The binder covers a mixed surface of helices and loops, where aromatic and aliphatic side chains lie among charged and polar ones. That surface belongs to the TIR-like domain of a Thoeris ThsB protein from Chitinophagaceae, and the binder is a nanobody. All structures and binding effects here come from computation, not experiment.

Target: MTRKVFFSFHYKRDIVRVSRIRNSGIVTSNYEKSSFLDHADWESIQRKGSSAIKDWIDSQLIGSTVTCVLIGSETNDREWVHYEIEQSVLRKNAVLGVYVHNMKDFNGNVDRPGFNPLAKHKINGYDLQLIAPVYDWELHDGYRSFGGWIDQAVSKFKHIGHFRG

Starting nanobody: QVQLQESGGGLVQPGGSLRLSCAASGSTSTFDFMGWYRQDPGKGRELVALIDSDGKASYAGSVKGRFTISRDNAKNTVYLEMSSLKPEDTAVYYCNAQLLLNGRLLGEFWGQGTQVTVSS

Structure prediction before any mutation:
């Protein structure tokens, strides 16, 4: 069974960086990503607004075992990222962070690091950031290392008895 | 059901030009982003060009100055005009369209791909 990874990210500022990771051969060949809306679900969500978005996120977490937060300069400011982290912990997914700001955008620019959004969350009374590992895609060779990062995160969450899959 | 249909691929000589088109059906919404990716066998898909709903385009460094992305929101269609084509541009090109709500990426759609081959 291919492991399903839920990616949580701020889209607009990091679209190129996020696209490179999510569509890289290391990710697409080895992991199942969460699915996206079909047409009928999209029209329903547009009519219903924010509560429908939460229900949709909850549904996309079903079947996933790992949540990977892609951390750019503004990711900590996004309420949906924090909702996704909270639900991932409640579902007993393993959680990891991956900084993306050292990846170049289409203009060849890196970005400033953002605050780690995992720092705002707790798991079993512990600070989540002390359990969930955090890496840097560029500095830590994410293309070659991502599989190992997933395994390390799963191991840490198993060790504390907080892993569904 | 949203479907993306690419057209315009083919065989060209180095230095030649092609125009790719991709029409979306089954959606009344304007996509927040449309774009083109390309893929060599055994590799992931590389983002080539991206255009938002306001027409703001951006390009990978390897294609800047040679490729132009544009869109027609009324037709839900994106285009890629490719010029000064090189053998390294040979790939399957995929159309991509994305829908966001309140900053969350909720919809992503792919075409089946169209082959572009640049060889003498």
């Amino acid at each position: 069974m291919t492991r399903k990874v839920f990616f949580s990210f701020h889209y607009k500022r990091d679209i190129v960086r996020v696209s490179r990771i999510r569509n890289s051969g290391i990710v697409t060949s080895n992991y199942e990503k969460s699915s996206f809306l079909d047409h009928a679900d999209w029209e329903s969500i547009q009519r219903k607004g924010s509560s429908a978005i939460k229900d949709w996120i909850d549904s996309q977490l079903i079947g996933s075992t790992v949540t990977c937060v892609l951390i750019g300069s503004e990711t900590n400011d996004r309420e949906w990222v924090h909702y996704e982290i909270e639900q991932s912990v409640l579902r007993k997914n393993a959680v990891l962070g991956v900084y993306v700001h050292n990846m170049k955008d289409f203009n060849g620019n890196v970005d400033r690091p953002g605050f780690n959004p995992l720092a705002k969350h707790k798991i079993n009374g512990y600070d989540l950031q002390l359990i969930a590992p955090v890496y840097d895609w560029e500095l830590h060779d994410g293309y070659r290392s991502f599989g190992g990062w997933i395994d390390q995160a799963v191991s840490k969450f198993k060790h504390i008895g907080h892993f569904r899959g | 059901q949203v479907q993306l249909q690419e057209s315009g691929g083919g065989l060209v000589q180095p230095g030649g030009s092609l125009r790719l088109s991709c029409a979306a059906s089954g959606s009344t919404s304007t996509f927040d982003f449309m774009g083109w990716y390309r893929q060599d066998p055994g590799k992931g898909r590389e983002l080539v060009a991206l255009i938002d709903s306001d027409g703001k385009a951006s390009y990978a460094g390897s294609v800047k100055g040679r490729f132009t992305i544009s869109r027609d929101n009324a037709k839900n269609t994106v285009y890629l005009e490719m010029s000064s084509l090189k053998p390294e541009d040979t790939a399957v090109y995929y159309c991509n369209a994305q829908l966001l709500l309140n900053g969350r990426l909720l919809g992503e759609f792919w075409g089946q791909g169209t082959q572009v081959t640049v060889s003498s």

Numbering runs sequentially along each chain, not by an antibody scheme. Every change is to the binder and is made on the best design so far.

## Positions 58 and 101

Do serine 58 to arginine and leucine 101 to valine make a stronger or a weaker candidate?

Prediction: Neither; it seems equivalent, so the starting design stays.

In CDR2, arginine lies against target Phe106, as serine does. In CDR3, the shorter valine keeps target Trp42 and Ile53 but trades Ile45 for Gln46, while binder Leu106 loses target Trp42. Some nonpolar reshuffling appears tolerable.

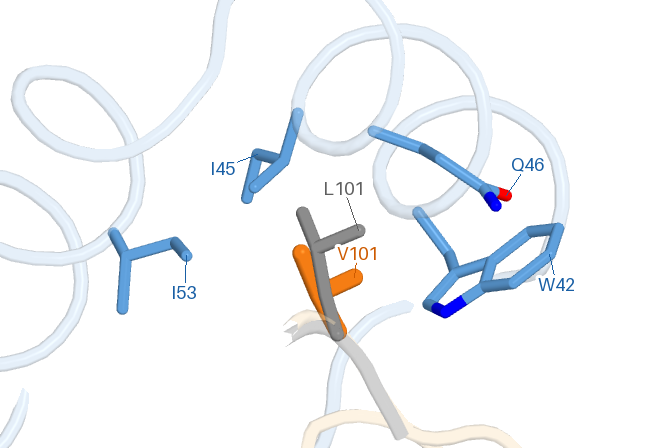
Leucine 101 to valine, with target Trp42, Ile45, Gln46 and Ile53 (old side chain gray, new orange, target blue). In every panel, a dashed line is a polar contact in that particular model; only those that persist from model to model count as bonds in the text.

## Positions 58 and 102

Should we prioritize serine 58 to arginine with asparagine 102 to aspartate?

Prediction: Yes; modelled binding rises, and both changes carry forward.

Arg58 again meets target Phe106. CDR3 residue 102 leaves target Ile53 for Trp80, resting against it and hydrogen-bonding through its own backbone. That may outweigh the like charge of nearby target Glu79, though neither change is tested alone.

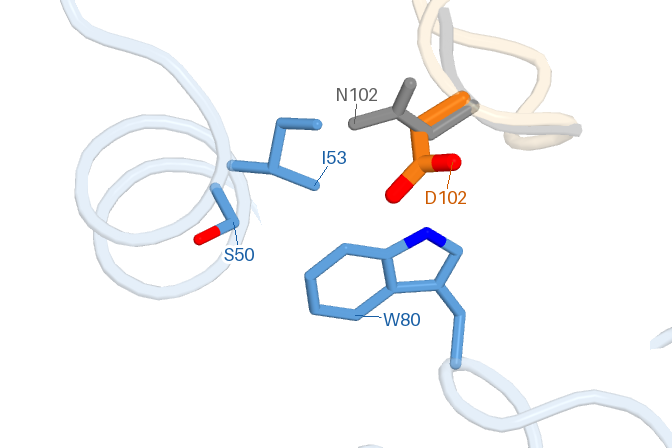
Asparagine 102 to aspartate, with target Ser50, Ile53 and Trp80.

## Positions 105 and 108

How does the variant with leucine 105 to isoleucine and glutamate 108 to arginine bind?

Prediction: Far more weakly than the best design so far.

Before the changes, these CDR3 residues both touch target Phe36. Leu105 also meets target Phe9 and Tyr11, and Glu108 forms a salt bridge with target Arg22. The variant has no reliable modelled placement. Charge repulsion is a plausible cause, but isoleucine's different branching could contribute.

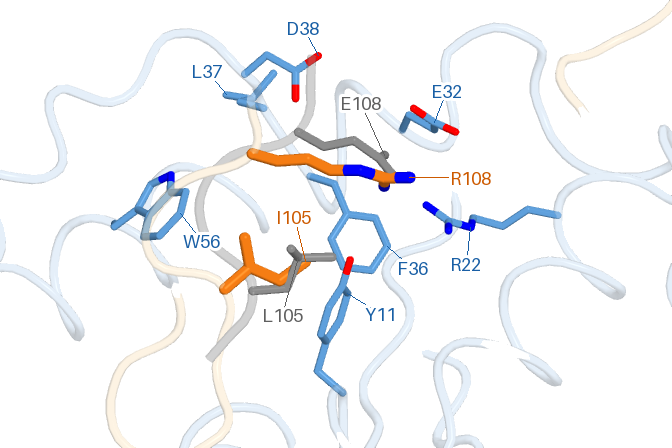
Leucine 105 to isoleucine and glutamate 108 to arginine, with target Tyr11, Arg22 and Phe36.

## Position 98

Would glutamine 98 to valine be a step backward?

Prediction: No, a step forward in computed binding, and valine is kept.

This CDR3 residue gives up a hydrogen bond to target Tyr11 but still lies against it, and framework Tyr37 gains close contact with target Ser19. A compact nonpolar group seems to suit this spot better than a polar amide.

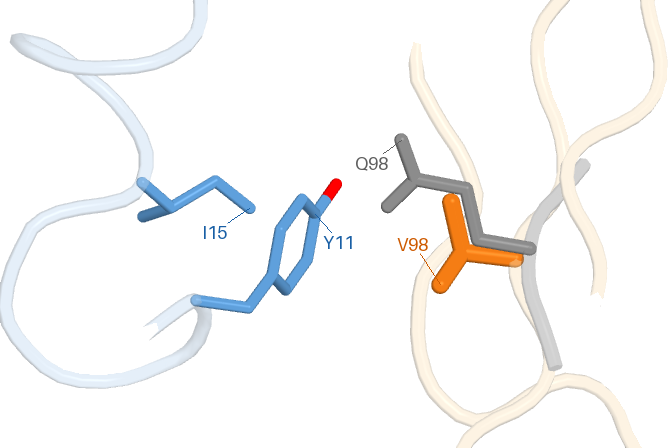
Glutamine 98 to valine, with target Tyr11 and Ile15.

## Positions 27 and 29

Following serine 27 to lysine and serine 29 to phenylalanine, how does the binder compare?

Prediction: It binds comparably, so neither change is kept.

In CDR1, residue 27 swaps contact with target His39 for a salt bridge to Glu43. Residue 29, which only grazes the target as serine, now leans on target Trp42. Binder Asp102 gains a hydrogen bond to target Trp80, while binder Val2 loses target His39. New contacts need not add up to a gain.

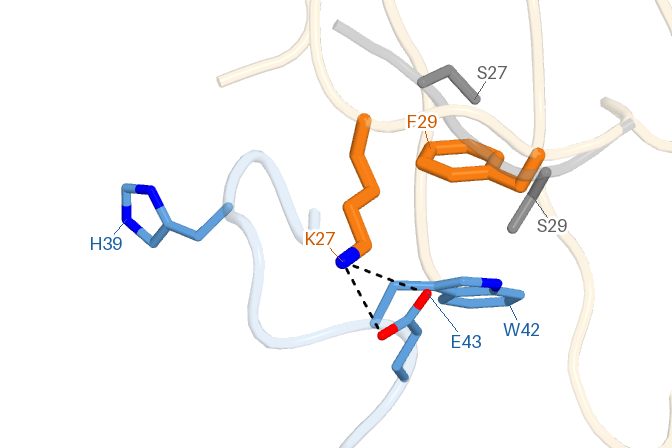
Serine 27 to lysine and serine 29 to phenylalanine, with target His39, Trp42 and Glu43.

## Positions 29 and 50

We need to at least match the best design so far: does serine 29 to isoleucine with leucine 50 to valine clear that bar?

Prediction: Yes, it about matches it in modelled binding, without replacing it.

Isoleucine makes fuller contact with target His39 and Trp42, and valine in CDR2 retains leucine's contact with target Ile15. Again, extra nonpolar bulk at 29 brings no evident benefit.

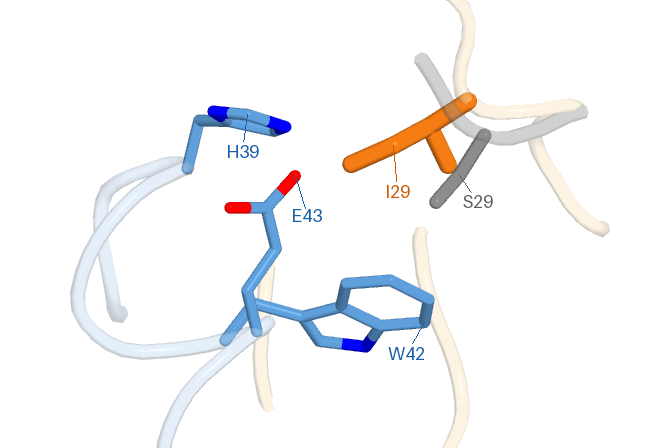
Serine 29 to isoleucine, with target His39, Trp42 and Glu43.

## Position 98 again

Does valine 98 to arginine make a stronger or a weaker candidate?

Prediction: Much weaker, it seems, so valine stays.

Valine sits against target Tyr11, whereas arginine leaves no trustworthy model of the complex. This change stands alone, and a long, charged side chain probably fits poorly where a small nonpolar one serves.

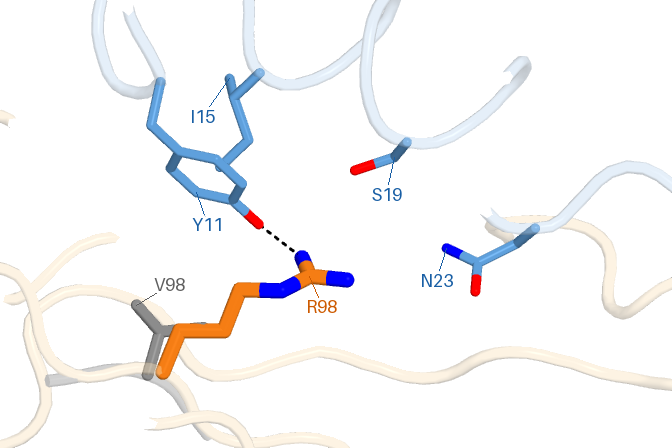
Valine 98 to arginine, with target Tyr11, Ile15, Ser19 and Asn23.

## Positions 99 and 100

Should we prioritize leucine 99 to glutamate with leucine 100 to isoleucine?

Prediction: No; computed binding falls.

Both are in CDR3. Glutamate keeps target Trp42 and adds a hydrogen bond to His39, while isoleucine keeps target Tyr11. Putting a carboxylate against tryptophan may cost more than the bond repays, although the reshaping at 100 could also matter.

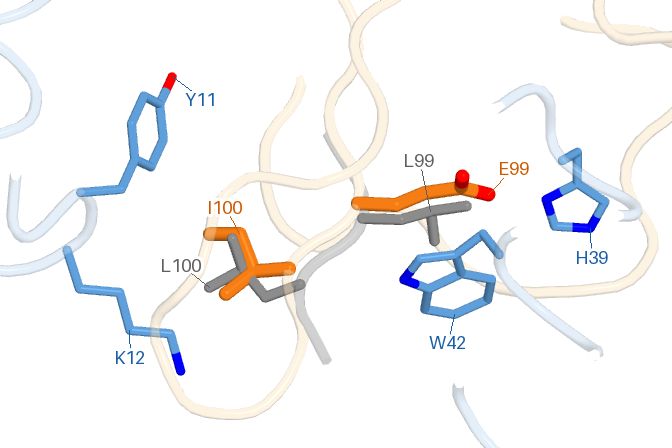
Leucine 99 to glutamate and leucine 100 to isoleucine, with target Tyr11, His39 and Trp42.

## Positions 33 and 59

How does the variant with phenylalanine 33 to tyrosine and tyrosine 59 to proline bind?

Prediction: Much as the best design so far does, so it is set aside.

The CDR1 ring at 33 keeps target Tyr11 and Ile15 but loses Lys12. CDR2 residue 59 only brushes target Phe106 in either form, and binder Arg58 slips off that ring. These losses appear affordable.

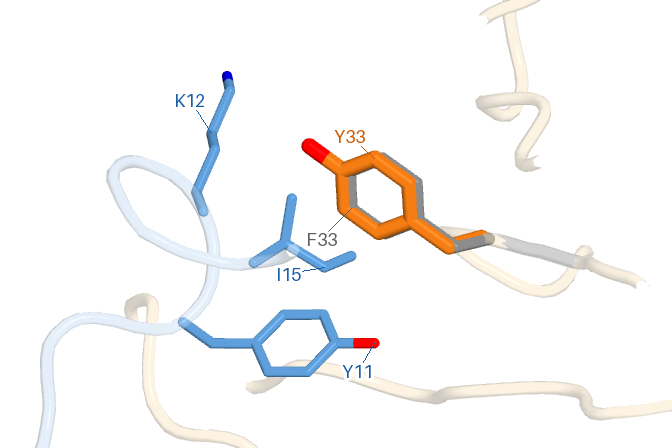
Phenylalanine 33 to tyrosine, with target Tyr11, Lys12 and Ile15.

## Positions 99 and 108

Would leucine 99 to phenylalanine with glutamate 108 to methionine be a step backward?

Prediction: Yes, modelled binding worsens sharply.

Phenylalanine keeps target Trp42. Methionine keeps target Phe36 and gains a backbone hydrogen bond with Leu37, but cannot form the salt bridge to Arg22. Despite some gains elsewhere, binder Phe33, Tyr37 and Trp110 lose close contact with target Ile15, Ser19 and Asn23, respectively. The missing bridge is a likely contributor, though not isolated.

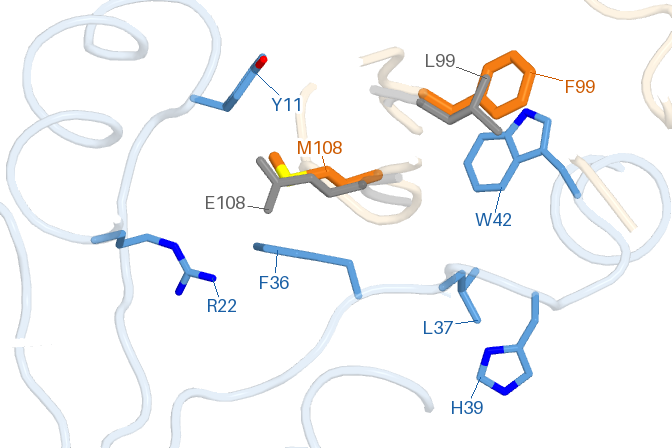
Leucine 99 to phenylalanine and glutamate 108 to methionine, with target Arg22, Phe36, Leu37 and Trp42.

## Positions 98 and 106

Following valine 98 to tyrosine and leucine 106 to isoleucine, how does the binder compare?

Prediction: It binds far worse than the best design so far.

Tyrosine hydrogen-bonds to target Tyr11 and reaches Ile15, while binder Phe33 loses target Lys12. In CDR3, isoleucine still touches target Leu37, Trp42 and Trp56, but leucine's backbone hydrogen bond with Leu37 is gone. Crowding at 98, the broken backbone pairing, or both could be responsible.

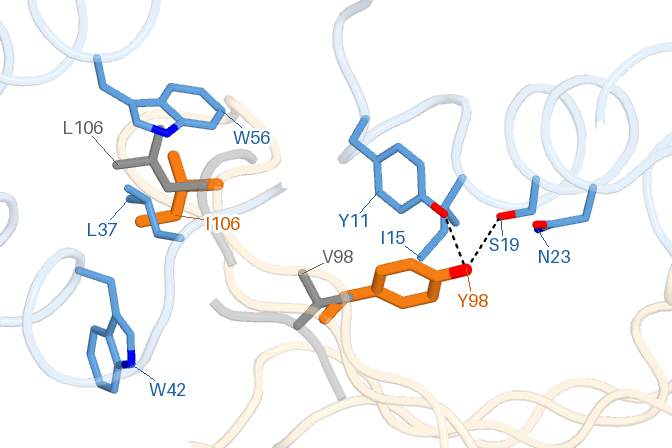
Valine 98 to tyrosine and leucine 106 to isoleucine, with target Tyr11, Ile15, Leu37, Trp42 and Trp56.

## Positions 101 and 108

Is the variant with leucine 101 to serine and glutamate 108 to serine at least as good as the best design so far?

Prediction: No, its computed binding falls far short.

Ser101 gives up leucine's hold on target Ile45, Gln46 and Ile53. Ser108 keeps target Phe36 but loses the Arg22 bridge. The binder's N-terminus gains contact with target His39, but framework Arg45 loses its backbone bond with target Asn23, and binder Phe33 leaves target Tyr11. Either serine could be costly.

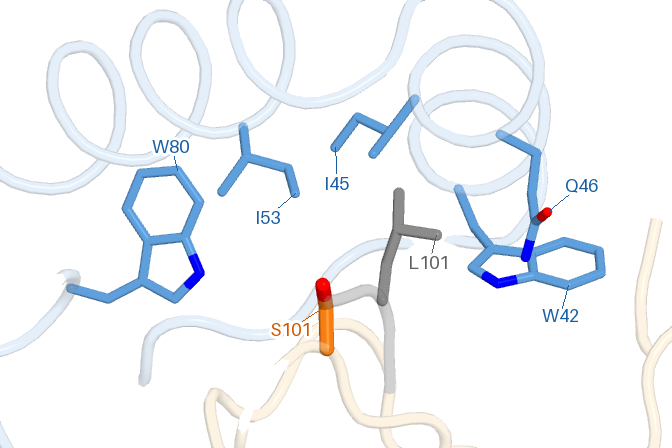
Leucine 101 to serine, with target Ile45, Gln46, Ile53 and Trp80.

## Positions 33 and 50

Do phenylalanine 33 to tyrosine and leucine 50 to tyrosine make a stronger or a weaker candidate?

Prediction: Stronger, it seems, and both carry forward.

Tyr33 again keeps target Tyr11 and Ile15 and loses Lys12. Tyr50 retains target Ile15 and also reaches Phe106, which neither leucine nor valine does. Spanning these nonpolar side chains plausibly explains the gain, though Tyr50 is never tested without Tyr33.

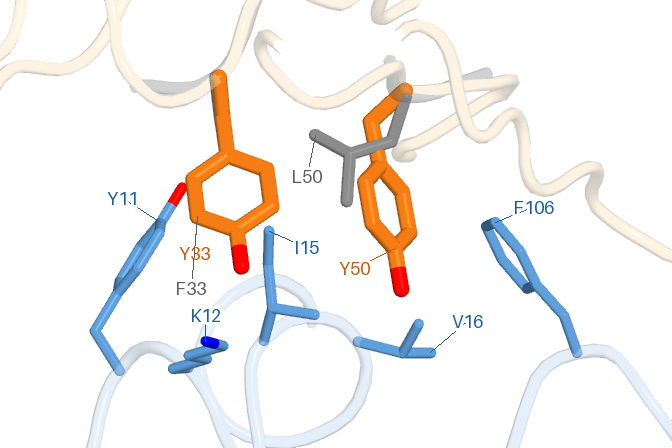
Phenylalanine 33 to tyrosine and leucine 50 to tyrosine, with target Tyr11, Ile15 and Phe106.

## Positions 58 and 105

Should we prioritize arginine 58 to aspartate with leucine 105 to proline?

Prediction: No; binding is expected to fall.

Aspartate still meets target Phe106, and proline keeps target Phe9, Tyr11 and Phe36, though binder Arg104 loses target Trp56. Such similar contacts explain little. Proline may constrain CDR3, or a carboxylate may suit Phe106 poorly.

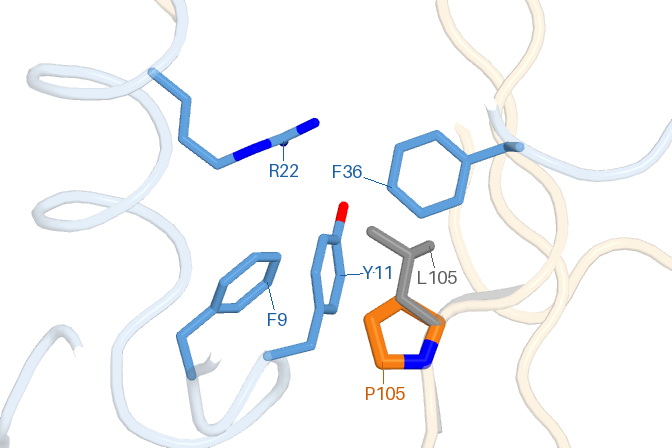
Leucine 105 to proline, with target Phe9, Tyr11 and Phe36.

## Positions 104 and 107

How does the variant with arginine 104 to glutamine and glycine 107 to arginine bind?

Prediction: About as well as the best design so far, which stays.

Glutamine keeps target Ile53 and Trp80, loses Trp56, and replaces the salt bridge to Glu84 with a hydrogen bond. Nearby in CDR3, arginine lies against target Phe36 and Trp42, where glycine offers almost nothing. Gains and losses may cancel.

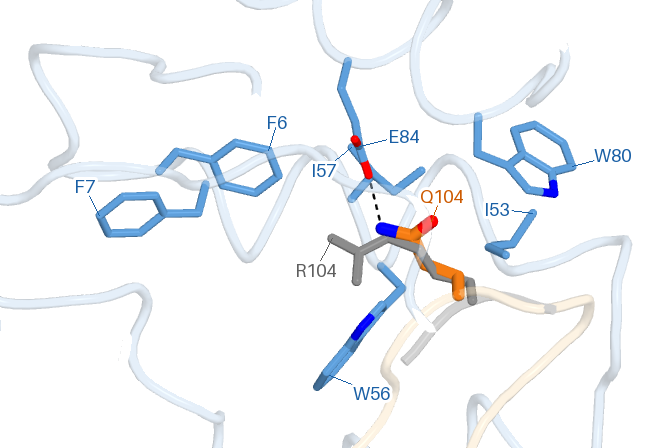
Arginine 104 to glutamine, with target Ile53, Trp56, Trp80 and Glu84.

## What this target wants

The overall best design carries Tyr33, Tyr50, Arg58, Val98 and Asp102. It is predicted to bind far better than the start, with a confidently modelled interface.

Final nanobody: QVQLQESGGGLVQPGGSLRLSCAASGSTSTFDYMGWYRQDPGKGRELVAYIDSDGKARYAGSVKGRFTISRDNAKNTVYLEMSSLKPEDTAVYYCNAVLLLDGRLLGEFWGQGTQVTVSS

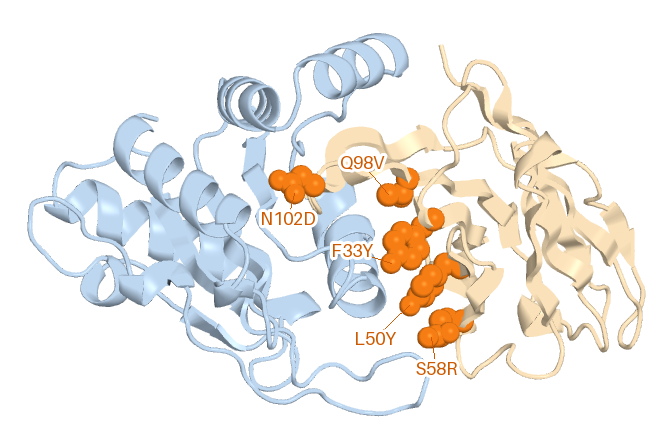
The whole final complex, with the target pale blue, the binder pale orange and changed side chains as orange spheres.

The predictions favor a largely nonpolar CDR3. Against target Tyr11, they prefer small valine at 98 and retain leucines at 100 and 105. Binder leucines 99, 101 and 106 cover target Trp42, with valine apparently tolerated at 101. Aromatic rings at binder 33 and 50 cover target Ile15, and Tyr50 joins Leu47, Arg58 and Ala60 around target Phe106.

Among polar contacts, the predictions favor binder Glu108 opposite target Arg22: every variant replacing it fares far worse, although each carries a second change. They also support keeping Asp102 beside target Trp80, a hydrogen-bond donor at 104 facing target Glu84, and the backbone pairings of binder Arg45 and Leu106 with target Asn23 and Leu37.

Extra contacts from 27 and 29 bring no predicted gain. The clearest thing to avoid is arginine at 98. On the less certain evidence of paired changes, the predictions also disfavor tyrosine at 98, aspartate at 58, serine at 101, and replacing the leucines at 99, 100, 105 or 106.